Shaping a minibinder for an AraC family regulator

The surface this binder covers is centred on a target helix, where alanines and larger nonpolar side chains sit among polar ones. Beside it lie proline-bearing loops and another helix carrying positive charges. The target is an AraC family transcriptional regulator from Oscillibacter, possibly just one domain of it.

Target sequence: MTMHMETMQEMTVVYIRCIGPYGTDNRDMMERLKRWARAKGLLESGFILGAAWDDPARTPPERCRYDVCLTTEGCFPELEEGMLTEWIPGGRYACFQGAHTPAGIQILWQTSFAALAEHGIAPAPGRPVLERYRSELLKQGLCELCIPI

The starting binder has 68 residues and three helices: MPKWFYYFLIGYLFGKKMYDAITRLRRRGDKEGARRAFEESTAAFTAFVEEETKEEDEEEFQSLFSDN

A model of the two together, with the target as the first chain:
Amino acid sequence: MTMHMETMQEMTVVYIRCIGPYGTDNRDMMERLKRWARAKGLLESGFILGAAWDDPARTPPERCRYDVCLTTEGCFPELEEGMLTEWIPGGRYACFQGAHTPAGIQILWQTSFAALAEHGIAPAPGRPVLERYRSELLKQGLCELCIPI
Amino acid sequence: MPKWFYYFLIGYLFGKKMYDAITRLRRRGDKEGARRAFEESTAAFTAFVEEETKEEDEEEFQSLFSDN
């Protein structure tokens, strides 16, 4: 698994927040966000992020925040109830690619943190770990995990 | 709830656990032990996930990310 360092700019997103054990409700919230974005013609101008704000080793699972996000260029059409806007912090991220499959995503989460430790790199607190779904990589059956450093 | 939803959380928690263990090895100067721990843990977790992931879980996952 290859680690790629990236400096990201701050990103404006529309998001739906899932609170609870990571992985719960993601299906429903993803479909809801995609339906809204499609109706507004926004799916082709942005991409999807999953932002995990809380470390499950330090935060009880029932309080963990996961945001299903669509990046925007700062212009927001009418939002549905439960949709909000936020900024994903810019800064340095260690990015890893994996297969866009159930197994691949799970392997990414474990392997990426283990790889950081093997390289002696610490995750930065206060910024989210990002699942990133860019169309060019999705076409190759790939997705990304970006860990703030 | 499908098992693969839990594996997101499990992957994260196990990754953090291995991060701590590997970091302790490096702090002791045992870089070869850290490299072995990384390789062995990632291989073991990969095998676990591939064994536990069902064809129907993969189909459900793809429907979440389809453009349809």
């Amino acid at each position: 698994m290859t680690m790629h360092m990236e400096t990201m700019q701050e990103m404006t997103v529309v998001y739906i927040r899932c609170i609870g054990p990571y992985g719960t409700d993601n299906r429903d919230m993803m479909e809801r966000l995609k339906r809204w974005a499609r109706a507004k013609g926004l799916l082709e101008s942005g991409f999807i992020l999953g932002a995990a704000w809380d470390d499950p080793a330090r935060t009880p699972p029932e309080r963990c925040r996961y945001d299903v996000c669509l990046t925007t260029e700062g212009c927001f059409p009418e939002l549905e109830e439960g949709m909000l806007t936020e900024w994903i912090p810019g800064g340095r991220y260690a990015c890893f690619q994996g297969a866009h499959t159930p197994a691949g995503i799970q392997i990414l989460w474990q392997t990426s943190f283990a790889a950081l430790a093997e390289h002696g790199i610490a995750p930065a607190p206060g910024r989210p770990v990002l699942e990133r779904y860019r169309s060019e990589l999705l076409k190759q059956g790939l997705c990304e995990l970006c860990i703030p450093i | 709830m499908p098992k693969w939803f839990y594996y997101f959380l499990i992957g994260y928690l196990f990754g953090k656990k291995m991060y701590d263990a590997i970091t302790r090895l490096r702090r002791r100067g045992d870089k070869e032990g850290a490299r072995r721990a990384f390789e062995e843990s990632t291989a073991a977790f990969t095998a676990f996930v591939e064994e536990e992931t069902k064809e129907e879980d993969e189909e459900e996952f793809q429907s979440l990310f389809s453009d349809n």

All structures and binding outcomes here come from computation, and none from measurement. Each candidate is built on the current lead, initially the starting binder, and compared with it. Substitutions are always in the binder.

The first candidate changes Phe38 to Tyr in the binder's second helix, where the ring rests on the target's Thr111, Ala114, Ala115 and Glu118. The substitution is predicted to be neutral, and the lead stays. Tyrosine keeps the same partners, suggesting that its hydroxyl fits but adds little.

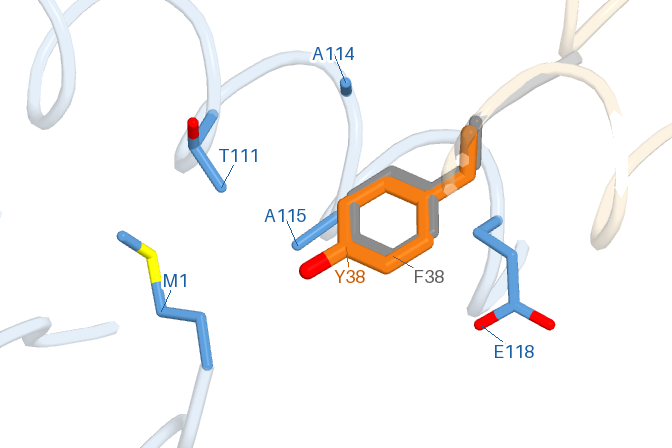
Phe38 to Tyr near the target's Thr111, Ala114, Ala115 and Glu118, with the old side chain gray, the new one orange and target residues blue. These views use one predicted model apiece and draw its polar contacts as dashes; only those that persist from model to model count as bonds in the text.

Next comes Tyr19 to Leu in the first helix. The tyrosine lies against the target's Phe113, Leu116, Ala117 and Pro123 and hydrogen-bonds to the backbone of Ile121. Predicted binding is greatly reduced. Leucine reaches only Ala117, and is probably too short to fill the site, besides having no hydroxyl for the bond.

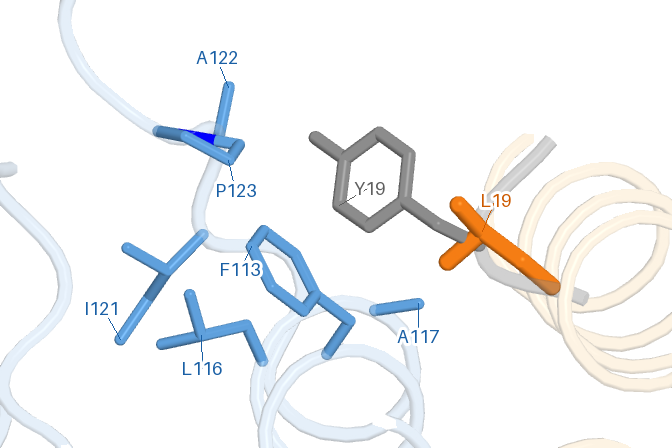
Tyr19 to Leu beside the target's Phe113, Leu116, Ala117, Ile121 and Pro123.

Another candidate combines Leu9 to Ile, Phe38 to Ile and Thr46 to Tyr. Leu9 meets the target's Tyr22 and Pro56, Phe38 covers the patch around Ala114, and Thr46 touches Ile107. This design is predicted to bind far worse, and its placement on the target is unreliable. Losing a ring at 38 or crowding position 46 could contribute, but the effects cannot be separated.

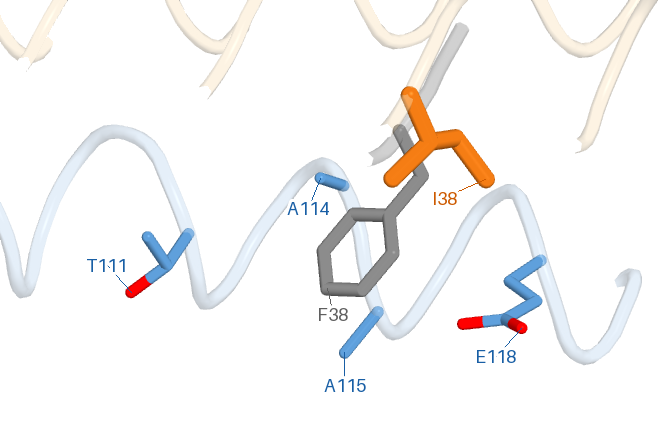
Phe38 to Ile with the target's Thr111, Ala114, Ala115 and Glu118.

Lys16 to Val alters a first-helix residue that leans on the target's Phe113 and forms a salt bridge with Asp55. It is predicted to be tolerated, with no gain, so lysine stays. Valine merely touches Asp55. The bridge seems dispensable, perhaps because water competes for such charges.

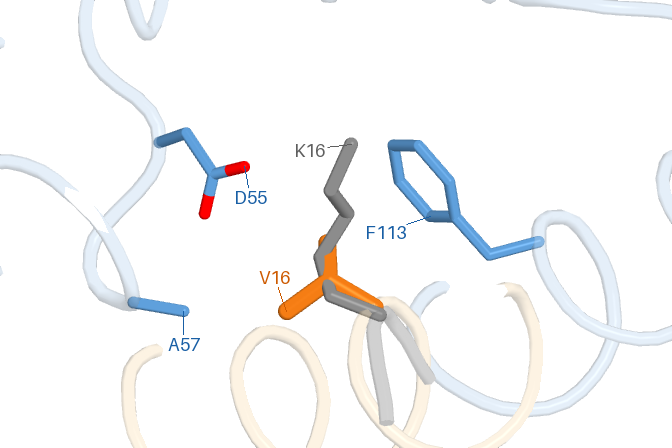
Lys16 to Val near the target's Asp55, Ala57 and Phe113.

Leu9 to Tyr puts a ring where leucine meets the target's Tyr22 and Pro56. Predicted binding is essentially unchanged, and leucine is kept. Tyrosine retains both partners and reaches the target's Pro61, so there appears to be room here but little reward for filling it.

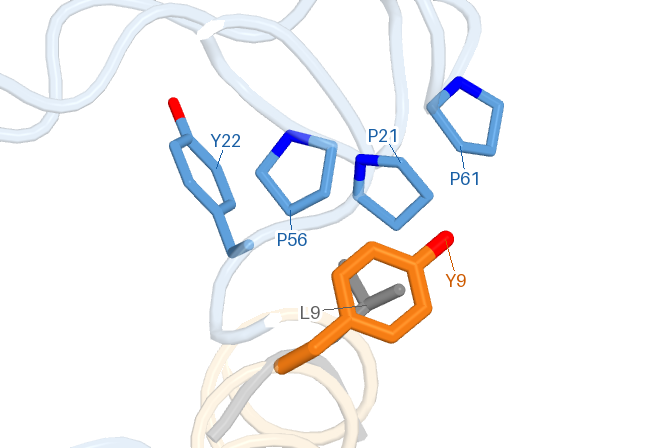
Leu9 to Tyr among the target's Pro21, Tyr22, Pro56 and Pro61.

Ala34 to Leu, Leu64 to Val and Phe65 to Ile arrive together. Ala34 grazes the target's Glu118, Leu64 lies against Arg27 with its backbone bonded to Lys34, and Phe65 contacts Met30, His100 and Tyr133. The set is predicted to be severely damaging, and no dependable binding arrangement emerges. Smaller, beta-branched residues at 64 and 65 may cover the surface poorly, though Leu34 could also be responsible.

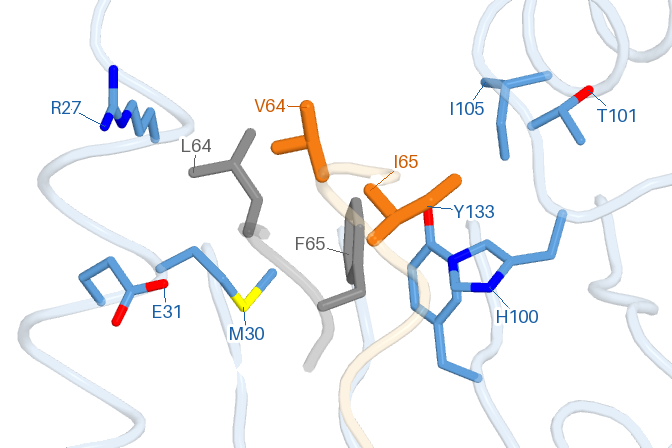
Phe65 to Ile and Leu64 to Val, overlaid on the earlier design's pose, near the target's Arg27, Met30, His100 and Tyr133.

In the binder's tail, Asp67 to Asn removes a charge that only brushes the target's Lys34 and Arg38. The substitution is predicted to improve binding, and this becomes the current lead. Asparagine settles against the target's Leu43 and hydrogen-bonds to Ser135 and the Gly46 backbone. Its amide can donate hydrogen bonds, unlike a carboxylate, which plausibly helps secure the tail.

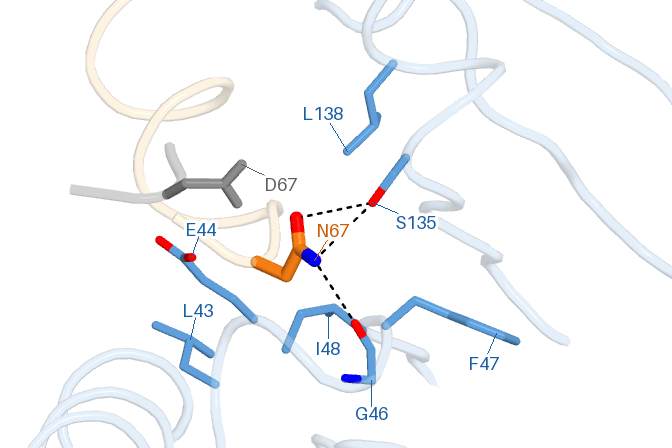
Asp67 to Asn, with the old binder overlaid on the new pose, near the target's Leu43, Gly46 and Ser135.

Phe61 to His changes a third-helix ring that sits among the target's His100, Thr101, Pro102, Ile105 and Tyr133. This candidate is predicted to bind worse. Histidine finds no lasting contact, and the binder's Gln62 loses its bond to the His100 backbone. A smaller, more polar ring likely suits this site poorly.

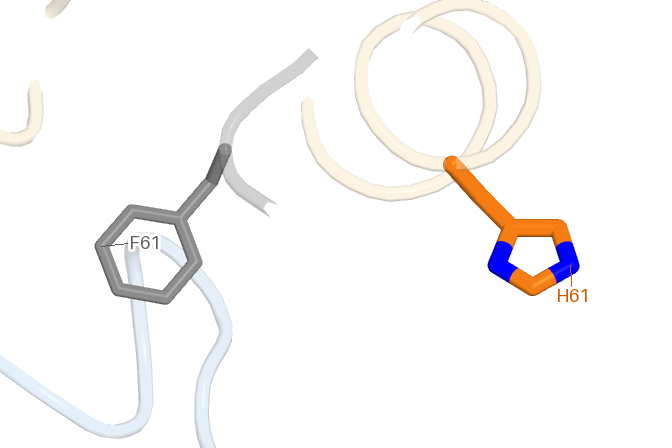
Phe61 to His, with the old binder overlaid on the new pose.

The following candidate makes Phe14 to Val, Glu60 to Asp and Ser66 to Asp. Phe14 skims the target's Gln110, Glu60 pairs with Arg27 while lying near the like-charged Glu31, and Ser66 bonds through its backbone to Lys34. Together they are predicted to be deleterious. Val14 touches Gln110, Asp60 keeps its bridge and Asp66 adds one to Lys34, but the binder's Asn67 loses its bond to Gly46. Disturbing the tail may outweigh the new charge pair, although no single substitution can be blamed.

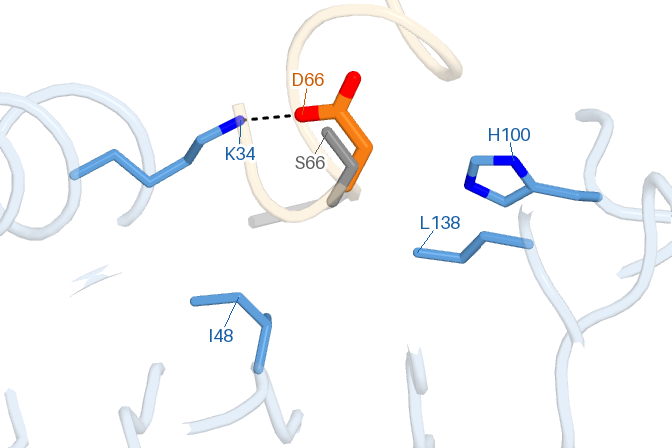
Ser66 to Asp near the target's Lys34, Ile48, His100 and Leu138.

Met18 to Ala shortens a first-helix side chain in faint contact with the target's Gln110 and Ala114. It is predicted to be beneficial and joins Asn67 in the lead. Alanine sits against Ala114, while the binder's Tyr6 and Tyr7 pick up the target's Gly23 and Pro102, respectively. A small, helix-favoring residue may let the helices seat more closely.

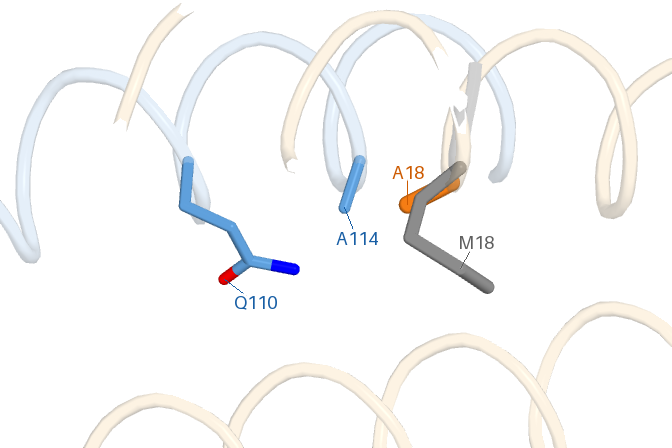
Met18 to Ala opposite the target's Gln110 and Ala114.

Phe38 to Tyr returns on this new background, where the ring still covers the target's Thr111, Ala114, Ala115 and Glu118. Again predicted binding is unchanged, and phenylalanine remains. Tyrosine adds a hydrogen bond to the backbone of the target's Met1, but a probably mobile chain end may offer little to hold.

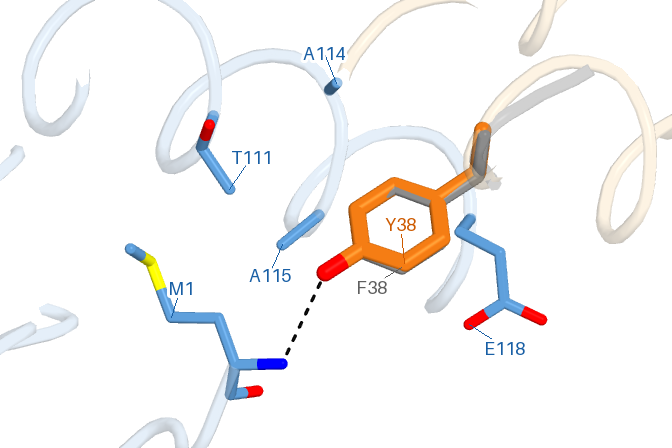
Phe38 to Tyr with the target's Met1, Thr111, Ala114, Ala115 and Glu118.

Thr53 to Ile modifies a second-helix residue touching the target's Ala103. The change is predicted to be neutral and is not kept. Isoleucine also reaches Pro102, but this extra nonpolar contact apparently counts for little.

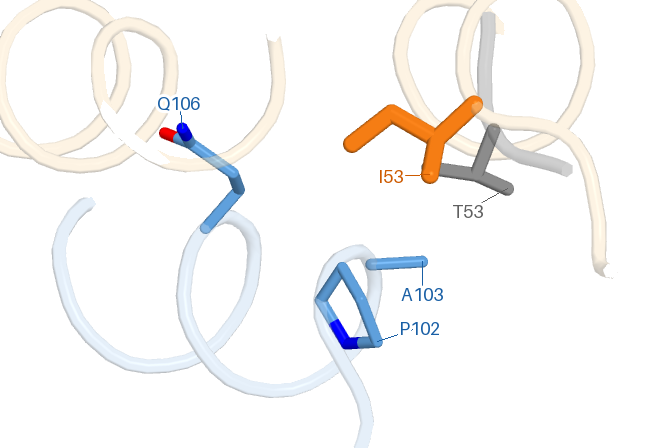
Thr53 to Ile near the target's Pro102, Ala103 and Gln106.

Pro2 to Asn, Phe8 to Met and Glu56 to Asp are tried as a group. Pro2 and Glu56 are loop residues without stable target partners, while Phe8 nestles among the target's Tyr22, Tyr66 and Trp109. Predicted binding is improved, and all three enter the lead. Asn2 now touches the target's Arg27, Asp56 touches Pro102, and Met8 keeps the aromatic partners. Flexible methionine may fit those rings well, but the gain could equally come from the loops.

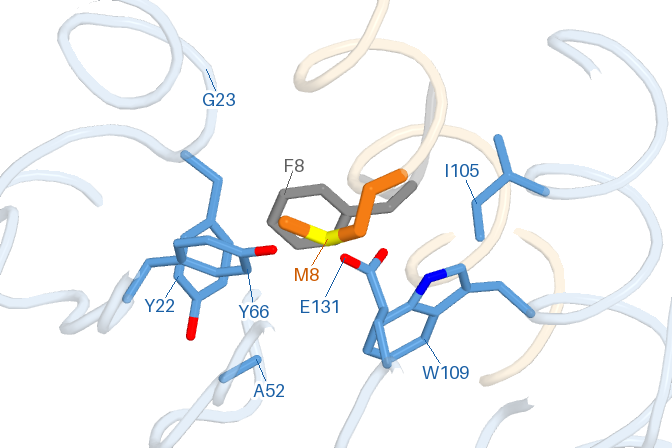
Phe8 to Met among the target's Tyr22, Tyr66, Ile105 and Trp109.

Phe14 to Ser replaces the ring that skims the target's Gln110. It is predicted to be tolerated without benefit, leaving the lead as it is. Serine also touches Gln110, so the ring seems to contribute little.

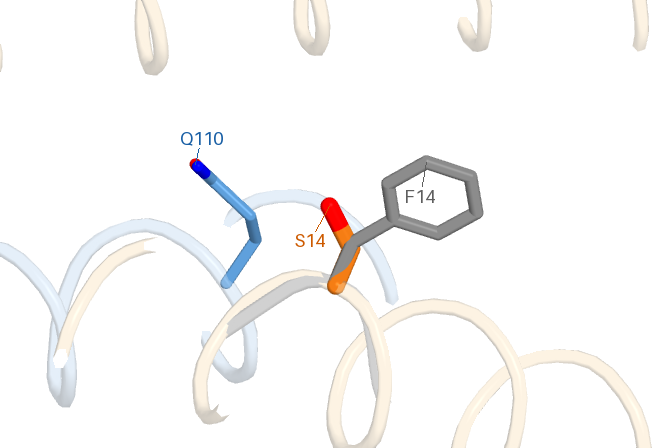
Phe14 to Ser beside the target's Gln110.

Phe61 to Leu revisits the ring lying against the target's His100, Thr101, Pro102 and Ile105. The substitution is predicted to impair binding. Leucine holds Thr101 and Pro102 but loses His100 and Ile105. Taken with histidine, this suggests that the site needs both breadth and nonpolar character.

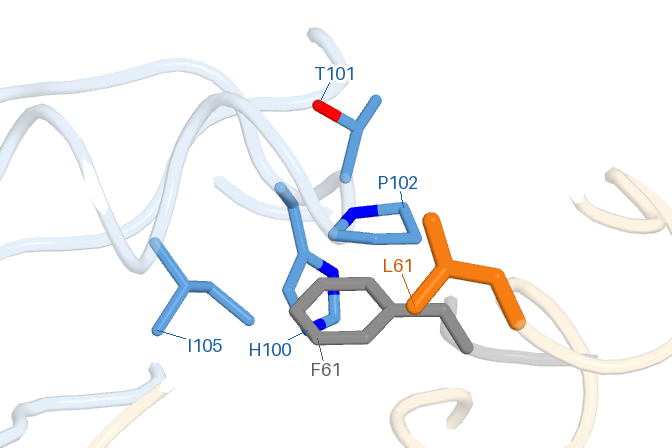
Phe61 to Leu with the target's His100, Thr101, Pro102 and Ile105.

A further candidate carries Met8 to Phe, Phe61 to Tyr and Leu64 to Arg. Met8 occupies the target's aromatic cluster, Phe61 lies by Pro102, and Leu64 contacts Arg27 and Met30, with a backbone bond to Lys34. The combination is predicted to be strongly deleterious. Both rings keep their predecessors' partners, whereas Arg64 loses Met30 and brings positive charge close to the target's Arg27. Repulsion is a plausible cause, though the other substitutions may contribute.

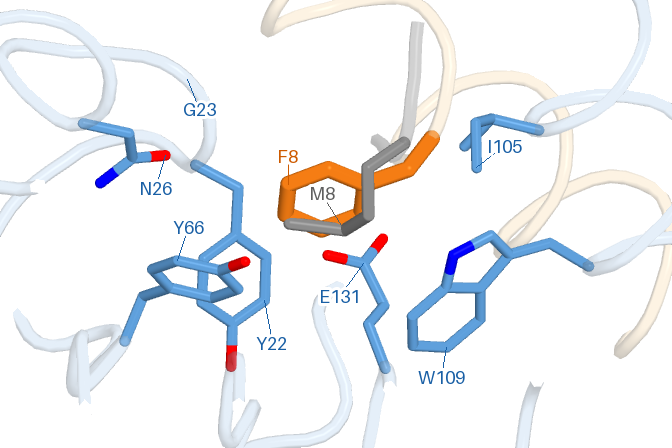
Met8 to Phe near the target's Tyr22, Tyr66, Ile105 and Trp109.

The best design overall carries Pro2 to Asn, Phe8 to Met, Met18 to Ala, Glu56 to Asp and Asp67 to Asn. It is predicted to bind far better than the start, with a confidently modelled interface.

Final sequence: MNKWFYYMLIGYLFGKKAYDAITRLRRRGDKEGARRAFEESTAAFTAFVEEETKEDDEEEFQSLFSNN

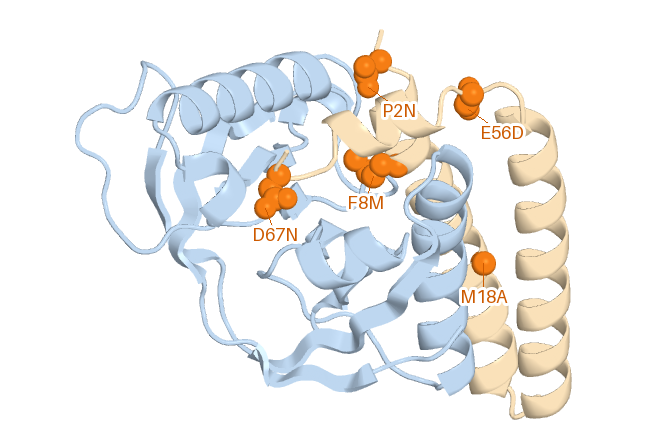
The final complex, with the target pale blue, the binder pale orange and side chains that differ from the start as orange spheres.

Against this target, the predictions favor two aromatic anchors on the binder: Tyr19, covering the target's Phe113 to Pro123 patch and bonding to the Ile121 backbone, and Phe61, spanning His100 to Ile105. They also favor a small residue at binder position 18, facing the target's Ala114, and a neutral amide at 67, near the target's Gly46 and Ser135. Methionine at 8 suits the target's aromatic cluster, though its own contribution is unresolved, and either phenylalanine or tyrosine serves at 38. Binder positions 9, 14, 16 and 53 accept the single substitutions tried without gaining from them.

The predictions most clearly disfavor leucine at 19 and leucine or histidine at 61. Evidence from combined substitutions also suggests keeping the ring at 38 and the nonpolar Leu64 and Phe65, and avoiding positive charge beside the target's Arg27.